Recognition of an eL8-family protein by a nanobody

A surface made of strand, helix and loop poses a mixed chemical problem: a partner must cover nonpolar side chains without leaving the polar groups between them buried and unpaired. The surface here belongs to a ribosomal protein eL8/eL30/eS12/Gadd45 domain-containing protein from Nitrososphaerota. All structures and binding changes are computed, not measured in the laboratory.

Target sequence: MTSLKPFEKTLKNIRKTGKVAYGFKQSLSSSNQSKLIICSSTVTTENITLLEEKCKQNSIPFITTDQNSIGLSKILGLNYRISVFSIIDADESDLNLILSKL

Starting nanobody, numbered sequentially along the chain: QVQLQESGGGLVQAGGSLRLSCAASGSSLAFYNMGWYRQAPGKLRELVAAIYLYGGTEYADSVKGRFTISRDNAKNTVYLQMNSLKAEDTAVYYCNARAVLGSRIYEYWGQGTQVTVSS

Computed backbone of the complex, before any changes:
Amino acid sequence: MTSLKPFEKTLKNIRKTGKVAYGFKQSLSSSNQSKLIICSSTVTTENITLLEEKCKQNSIPFITTDQNSIGLSKILGLNYRISVFSIIDADESDLNLILSKL
Amino acid sequence: QVQLQESGGGLVQAGGSLRLSCAASGSSLAFYNMGWYRQAPGKLRELVAAIYLYGGTEYADSVKGRFTISRDNAKNTVYLQMNSLKAEDTAVYYCNARAVLGSRIYEYWGQGTQVTVSS
């Protein structure tokens, strides 16, 4: 389980300027197009397993965070809950910052 | 499972150059952040250079302008070009591969290759 608080500024920038998707269903169906998928602690073990398997098959970086859906939404600066955050495209320096510090 | 094999180390005089290679087997390096680390006797292992999955590089301040990391995904190999070598660069150099795949952190190290810079 990874804390996202160190990456809050970077993740907000990615949400505002990048190509992203929200929610389990959308993230699962578009996983092969994603550069990083972040899964909140609210997601059931069954759904985490499904998403993890897809990410592994497609060599997509996948992390689970200790933030629940409320916490993930606050990190991203959203006014509504989300359980899964998918980054489809983003600035390379932002992605590298996150992936190098995990 | 990834196996990393370093080569290219040796004895070189100060001001000289060496090129280290890190060949990988067992998986494609295209999915990994790659790095070179070094450890001198009695010192902690330190990052020398990194090349990231989605591009971009990072260097320790002590090697900026002198060392260049690169990768060749077709050859599944990462390189460290070391120019203007100094006695302080003497160390064992290690190749590192690190990825987060399916919520797991995979990290692999090579065996190390000795670089010795004589004055």
């Amino acid at each position: 389980m990874t804390s996202l608080k160190p990456f809050e500024k970077t993740l907000k920038n990615i949400r505002k300027t990048g190509k992203v998707a929200y929610g389990f269903k959308q993230s699962l169906s578009s996983s092969n197009q994603s550069k990083l998928i972040i899964c909140s602690s609210t997601v059931t073990t069954e759904n985490i397993t499904l998403l993890e398997e897809k990410c592994k098959q497609n060599s997509i970086p996948f992390i689970t965070t200790d933030q629940n859906s409320i916490g993930l939404s606050k990190i991203l600066g959203l006014n509504y809950r989300i359980s899964v955050f998918s980054i489809i495209d983003a600035d390379e320096s932002d992605l590298n910052l996150i992936l190098s510090k995990l | 499972q990834v196996q990393l094999q370093e080569s290219g180390g040796g004895l070189v005089q100060a001001g000289g150059s060496l090129r280290l290679s890190c060949a990988a087997s067992g998986s494609s390096l295209a999915f990994y952040n790659m790095g070179w680390y070094r450890q001198a006797p009695g010192k902690l292992r330190e990052l020398v250079a990194a090349i990231y999955l989605y591009g971009g590089t990072e260097y320790a301040d002590s090697v900026k302008g002198r060392f260049t990391i690169s990768r060749d995904n077709a050859k599944n190999t990462v390189y460290l070009q070391m120019n203007s070598l100094k006695a302080e660069d003497t160390a064992v150099y290690y190749c590192n591969a690190r990825a987060v795949l399916g919520s797991r952190i995979y990290e692999y190290w090579g065996q190390g290759t000795q670089v010795t810079v004589s004055s």

Initially, the binder's CDR1 loop rests Phe31 on target Ser59. In CDR2, Tyr52 lies against target Asn96 and Ser100, Leu53 against target Pro61, and Tyr54 against target Lys35, Leu95 and Leu99. In CDR3, Val100 meets target Ile63 and Leu102. Each candidate is made by mutating the parent, the best binder so far, and is compared with it.

With serine in place of Leu101 and phenylalanine in place of Gly102, the first candidate is predicted to underperform the parent. The original CDR3 residues only graze target Ile60, Glu52 and Phe62. The candidate has no reliable pose, and such light contacts do not explain the loss.

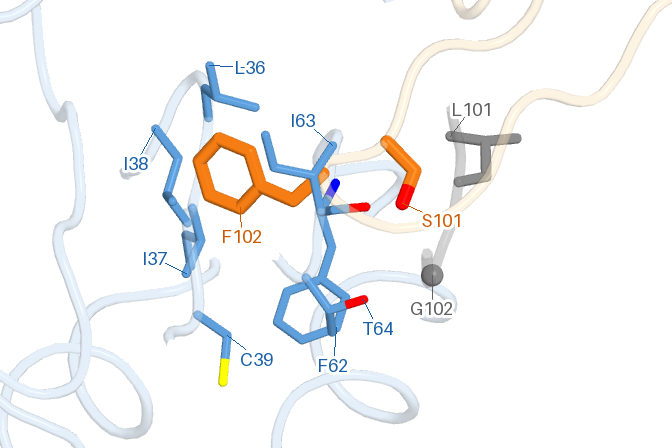
Ser101 and Phe102 on the parent's pose near target Phe62, Ile63 and Thr64, with old side chains gray, new ones orange and target residues blue. In every panel, a dashed line is a polar contact in that particular model; some don't hold up in repeat predictions, and the text doesn't count them.

Asparagine in place of Ser103 is computed to be roughly equivalent to the parent. Either small polar side chain just brushes target Thr64, and serine stays.

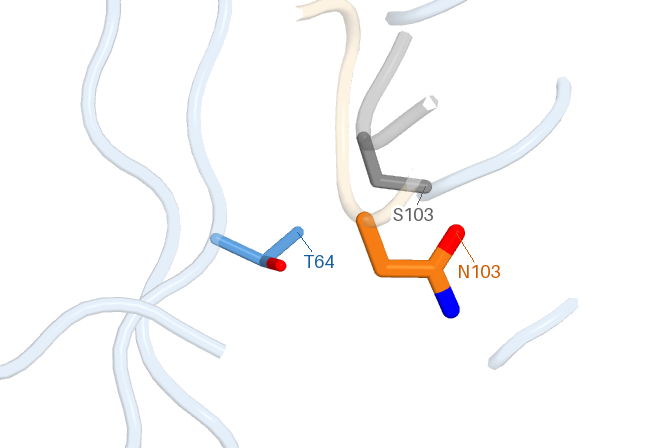
Asparagine in place of Ser103 beside target Thr64, with the parent laid onto the new pose.

Given histidine in place of Tyr32, leucine in place of Asn33 and serine in place of Ala99, the binder is expected to bind about as strongly. Asn33 had skimmed target Leu99 and Ser100, and none of the new residues holds a steady contact. The parent stands.

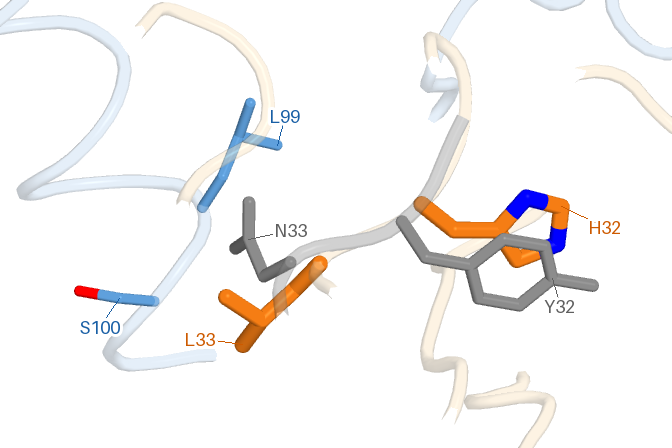
Mutations to His32 and Leu33, with target Leu99 and Ser100.

The predicted effect of leucine in place of Tyr54, glutamate in place of Arg98 and alanine in place of Gly102 is about neutral. Tyr54 and Arg98 had hydrogen-bonded to the backbone of target Lys35 and Leu102, respectively. In a different pose, Glu98 forms salt bridges with target Lys12 and Lys16, while Leu54 and Ala102 make no lasting contact. One arrangement apparently compensates for the other, and the candidate is set aside.

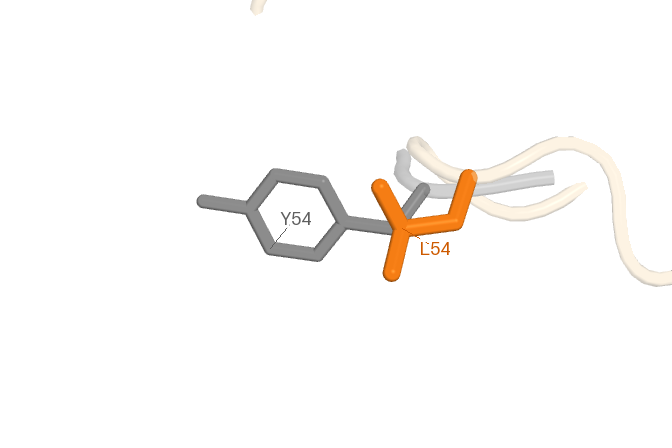
Leucine in place of Tyr54, with the parent laid onto the new pose.

Isoleucine in place of Phe31 with glutamate in place of Leu53 impairs modelled binding. The old residues lay on target Ser59 and Pro61, and the candidate cannot be placed with confidence. A carboxylate may be a poor neighbour for proline's nonpolar ring, though either mutation could be responsible.

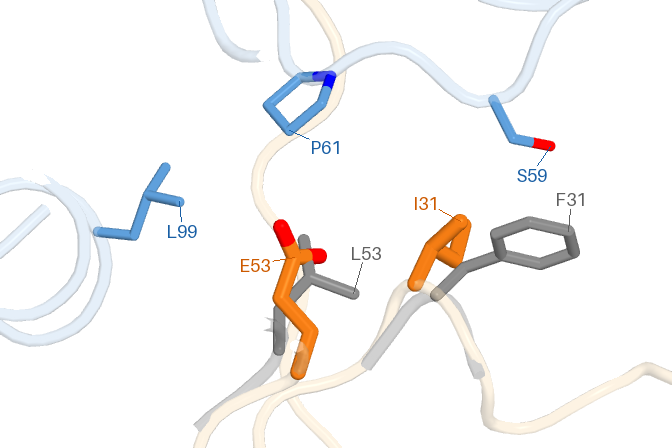
Mutations to Ile31 and Glu53 on the parent's pose, with target Ser59, Pro61 and Leu99.

A candidate with arginine in place of Tyr54, aspartate in place of Gly55 and glutamine in place of Gly56 is predicted to fall short of the parent. It gives up the ring that lay against target Lys35, Leu95 and Leu99, and alters the glycines beside target Asn96, to which the Gly55 backbone was hydrogen-bonded. No dependable pose shows which change matters.

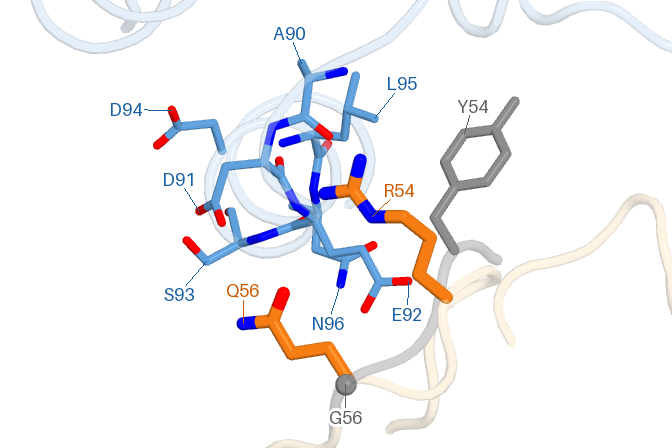
Mutations to Arg54 and Gln56 on the parent's pose, with target Glu92, Leu95 and Asn96.

Isoleucine in place of Val100 with phenylalanine in place of Tyr106 is computed to be worse. Tyr106 had no steady contact, whereas Val100 sat against target Ile63 and Leu102. Extra bulk at 100 is a possible cause, but the candidate's pose is uncertain.

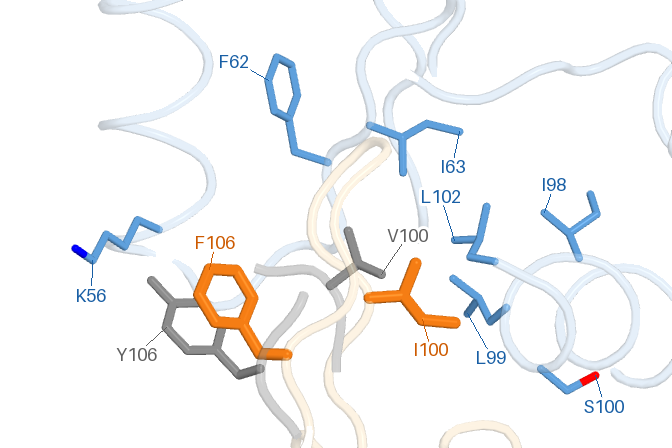
Mutations to Ile100 and Phe106 on the parent's pose, with target Ile63, Leu99 and Leu102.

With threonine in place of Ser28, tyrosine in place of Leu29 and histidine in place of Tyr32, the binder is expected to bind far more strongly. None of these CDR1 positions had a steady contact. Now His32 lies on target Leu99 and Leu102, and Thr28 and Tyr29 graze target Lys56 and Ser59. The backbones of binder Ala30 and Gly56 gain hydrogen bonds to target Ser59 and Glu92, respectively, and binder Ile105 reaches target Leu102, while the contacts of binder Phe31 and Gly55 lapse. His32 brought no gain in its earlier combination, so its neighbours may help position it. This candidate becomes the parent.

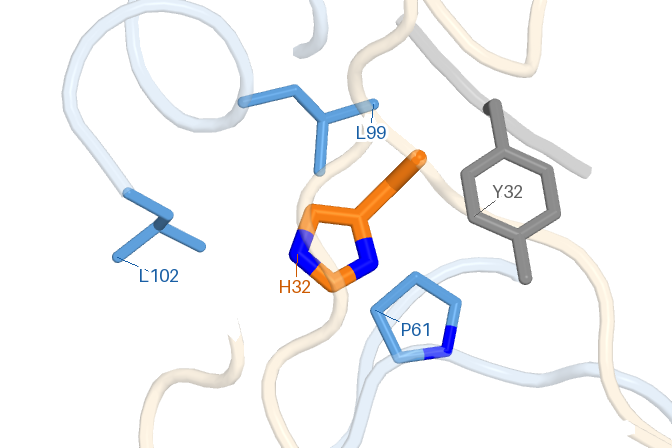
Histidine in place of Tyr32, with target Pro61, Leu99 and Leu102.

The modelled effect of phenylalanine in place of Val100 is negative. Valine touched target Pro61 and Ile63. The ring also reaches target Leu99 and Leu102, and the backbone at binder 100 and 101 pairs with target Phe62. However, His32 loses its packing against target Leu99, and binder Ala30 and Ser103 lose hydrogen bonds to target Ser59 and Thor64. The larger residue seems to gain contacts at its neighbours' expense.

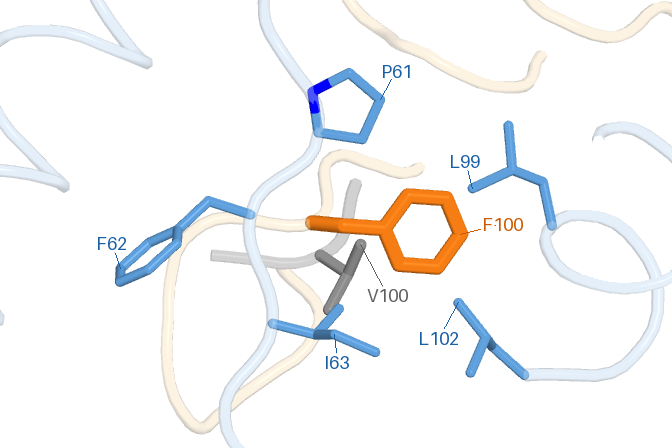
Phenylalanine in place of Val100, with target Pro61, Phe62, Ile63, Leu99 and Leu102.

Asparagine in place of Tyr52 greatly improves predicted binding. Where tyrosine leaned on target Asn96 and Ser100, the amide hydrogen-bonds to that asparagine and rests against target Leu99. The binder's Thr57 backbone also bonds to target Asn96, and Arg98 to the backbone of target Ser100. Binder Ala30 trades its hydrogen bond for packing, and Gly56 loses its bond. A short polar side chain probably lets CDR2 fit this helix better, and the mutation is carried forward.

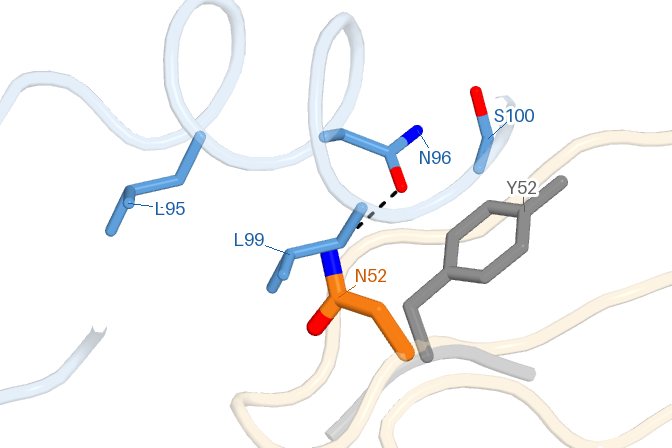
Asparagine in place of Tyr52, with target Asn96, Leu99 and Ser100.

With lysine in place of Glu58 and glutamate in place of Arg98, the candidate is predicted to trail the parent badly. Its pose is unresolved. Glu58 only brushed target Ser100, but Arg98 bonded to the backbone of target Ser100 and Leu102. Glutamate cannot donate those hydrogen bonds, and its earlier tolerance came with a different pose, so it is the likelier cause.

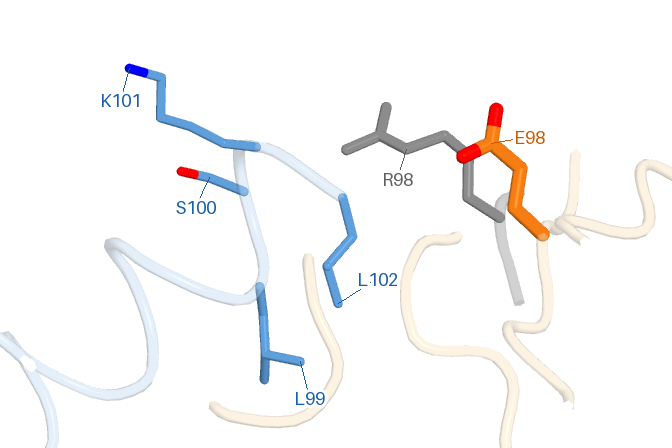
Glutamate in place of Arg98, with target Ser100, Lys101 and Leu102.

Valine in place of Thr28, arginine in place of Tyr29 and valine in place of Leu101 are together computed to be far worse. Val28 loses a faint contact with target Lys56, and Arg29 brings a like charge near that lysine. Leu101 had lain along target Glu52 and Lys56, whereas the shorter valine hardly reaches target Glu52 and Phe62. Repulsion and lost packing may both contribute.

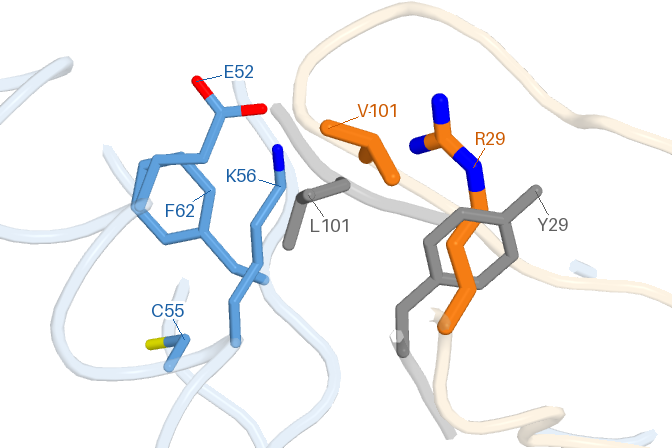
Mutations to Arg29 and Val101, with target Glu52, Lys56 and Phe62.

If the binder takes leucine in place of Asn33 and lysine in place of Glu58, it is expected to bind more strongly. Leu33 settles against target Ser100, which asparagine only skimmed, and Lys58 has no steady contact. Binder Val100 gains target Leu102, while Arg98 loses its bond to target Ser100. Closer packing plausibly helps, though neither mutation is tested alone and Leu33 made no such contact in an earlier setting. Both pass into the new parent.

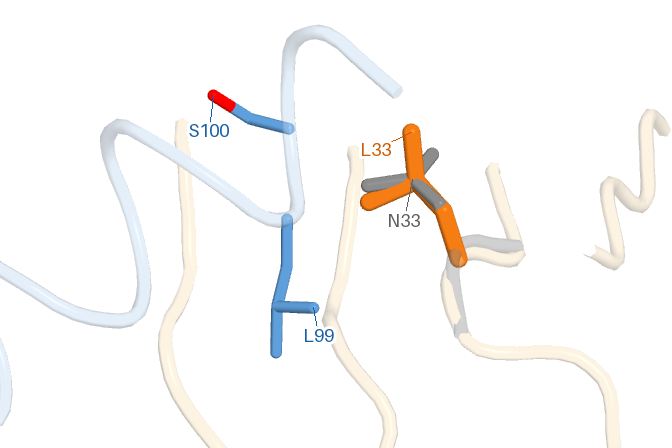
Leucine in place of Asn33, with target Leu99 and Ser100.

The predicted effect of proline in place of Gly102 and glycine in place of Ser103 is strongly negative. Gly102 by now pairs its backbone with that of target Phe62 and Thr64. Proline, which lacks an amide hydrogen, instead presses on target Ile48, Glu52 and Phe62, and binder Leu101 loses its packing. Gly103 keeps the bond to target Thr64 and adds one to target Met1, apparently too little recompense.

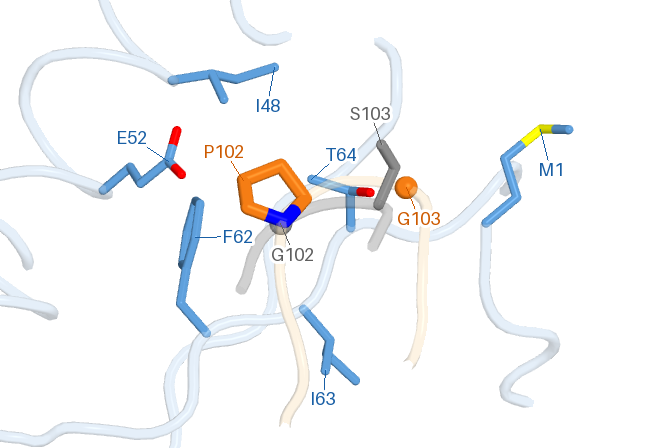
Mutations to Pro102 and Gly103, with target Met1, Glu52, Phe62 and Thr64.

Isoleucine in place of Leu101 with serine in place of Gly102 weakens modelled binding. Isoleucine preserves the packing against target Glu52 and Lys56. Ser102 touches and still pairs with target Phe62, but both it and Ser103 lack the parent's bonds to target Thor64, suggesting that even a small side chain disturbs the pairing.

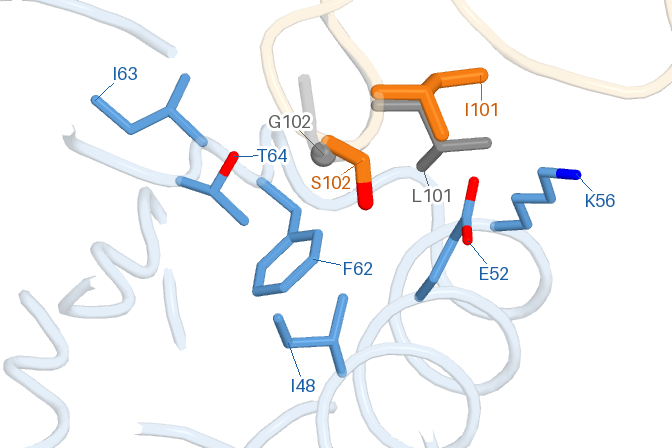
Mutations to Ile101 and Ser102, with target Glu52, Lys56, Phe62 and Thr64.

A candidate with glutamine in place of Thr28 and valine in place of Gly102 is predicted to underperform the parent by a wide margin. Position 28 still only grazes target Lys56. Val102 lodges against target Glu52 and Phe62, keeping the backbone bond to the latter but losing that to target Thr64, and the contacts of binder Ala30 and Ser103 rearrange. A branched side chain probably crowds the strand.

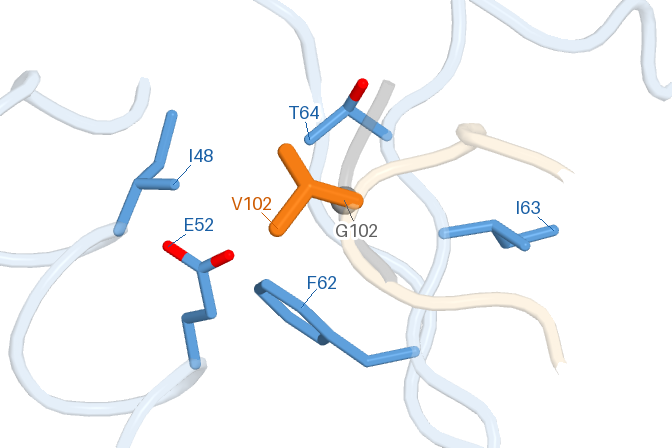
Valine in place of Gly102, with target Glu52, Phe62 and Thr64.

Arginine in place of Ala30, tryptophan in place of Asn52 and asparagine in place of Thr57 are computed to be much worse. Arg30 still rests on target Ser59, and binder Thr28 gains hydrogen bonds. Trp52 covers target Leu99 and Ser100, but positions 52 and 57 no longer bond to target Asn96, and binder His32 and Leu33 lose contacts. The indole may displace them.

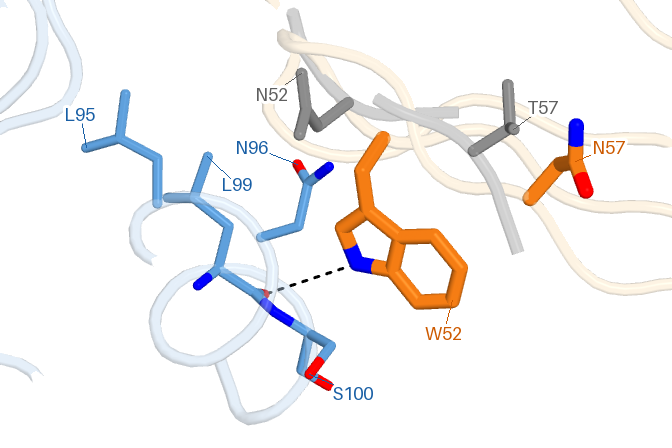
Mutations to Trp52 and Asn57, with target Asn96, Leu99 and Ser100.

With arginine in place of Gly56, the binder is expected to bind far less strongly. Glycine lightly touched target Glu92 and Asn96, and no trustworthy pose emerges for arginine. Despite the nearby opposite charge, this position may need glycine's small size or backbone freedom.

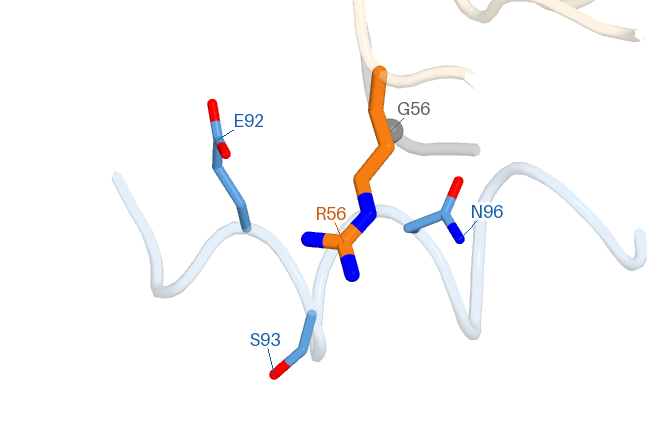
Arginine in place of Gly56, with target Glu92, Ser93 and Asn96.

The modelled effect of glutamate in place of Tyr29 is negative. Tyrosine has no steady contact in this parent, whereas glutamate lies against target Lys56. Yet His32 loses its bond to the backbone of target Leu99, and Val100 its packing against target Leu102. The peripheral gain may shift the binder away from more useful contacts.

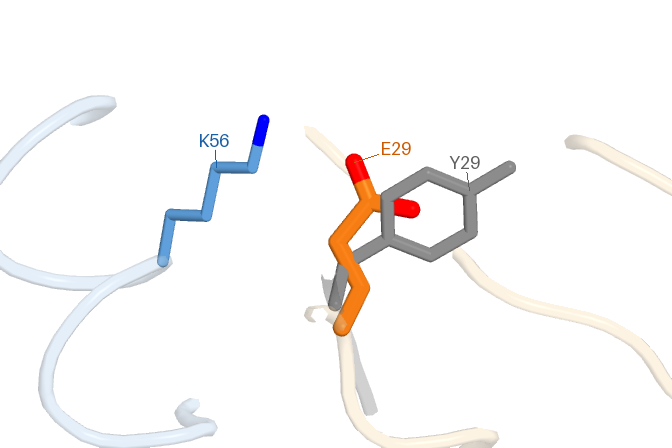
Glutamate in place of Tyr29, with target Lys56.

The best design overall carries Thr28, Tyr29, His32, Leu33, Asn52 and Lys58, and is predicted to bind far better than the starting nanobody, with a confidently modelled interface.

Its sequence: QVQLQESGGGLVQAGGSLRLSCAASGSTYAFHLMGWYRQAPGKLRELVAAINLYGGTKYADSVKGRFTISRDNAKNTVYLQMNSLKAEDTAVYYCNARAVLGSRIYEYWGQGTQVTVSS

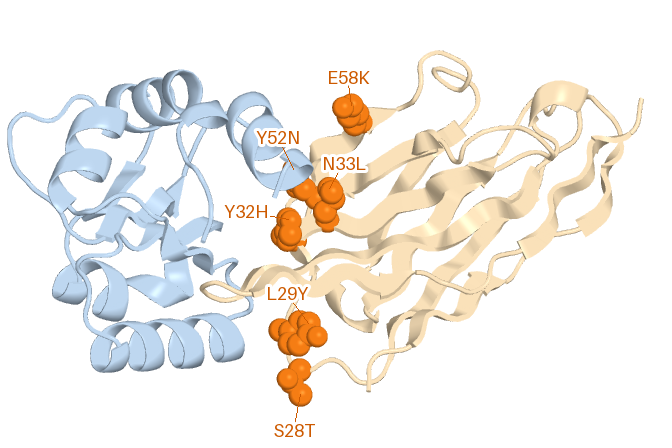
The final complex, with the target pale blue, the binder pale orange and the side chains that differ from the start as orange spheres.

The predictions favor moderately sized side chains over the target's nonpolar patch of Pro61, Ile63, Leu99 and Leu102. The binder supplies Leu53, Val100 and His32, whose ring both packs and hydrogen-bonds to target backbone. Nearby, the favored arrangement has a short amide at 52 that joins the Thr57 backbone in bonding to target Asn96, Leu33 on target Ser100, and Leu101 along target Glu52 and Lys56. Binder Tyr54 and Arg98 bond to target backbone, while Gly102 and Ser103 meet the target strand at Phe62 and Thor64.

In this pose, the predictions disfavor large rings at binder positions 52 and 100, replacement of the glycines at 56 and 102, charge at 29 and an acid at 98, although several of these judgments rest on combined mutations. They favor a new contact chiefly when the central packing and backbone hydrogen bonds survive it.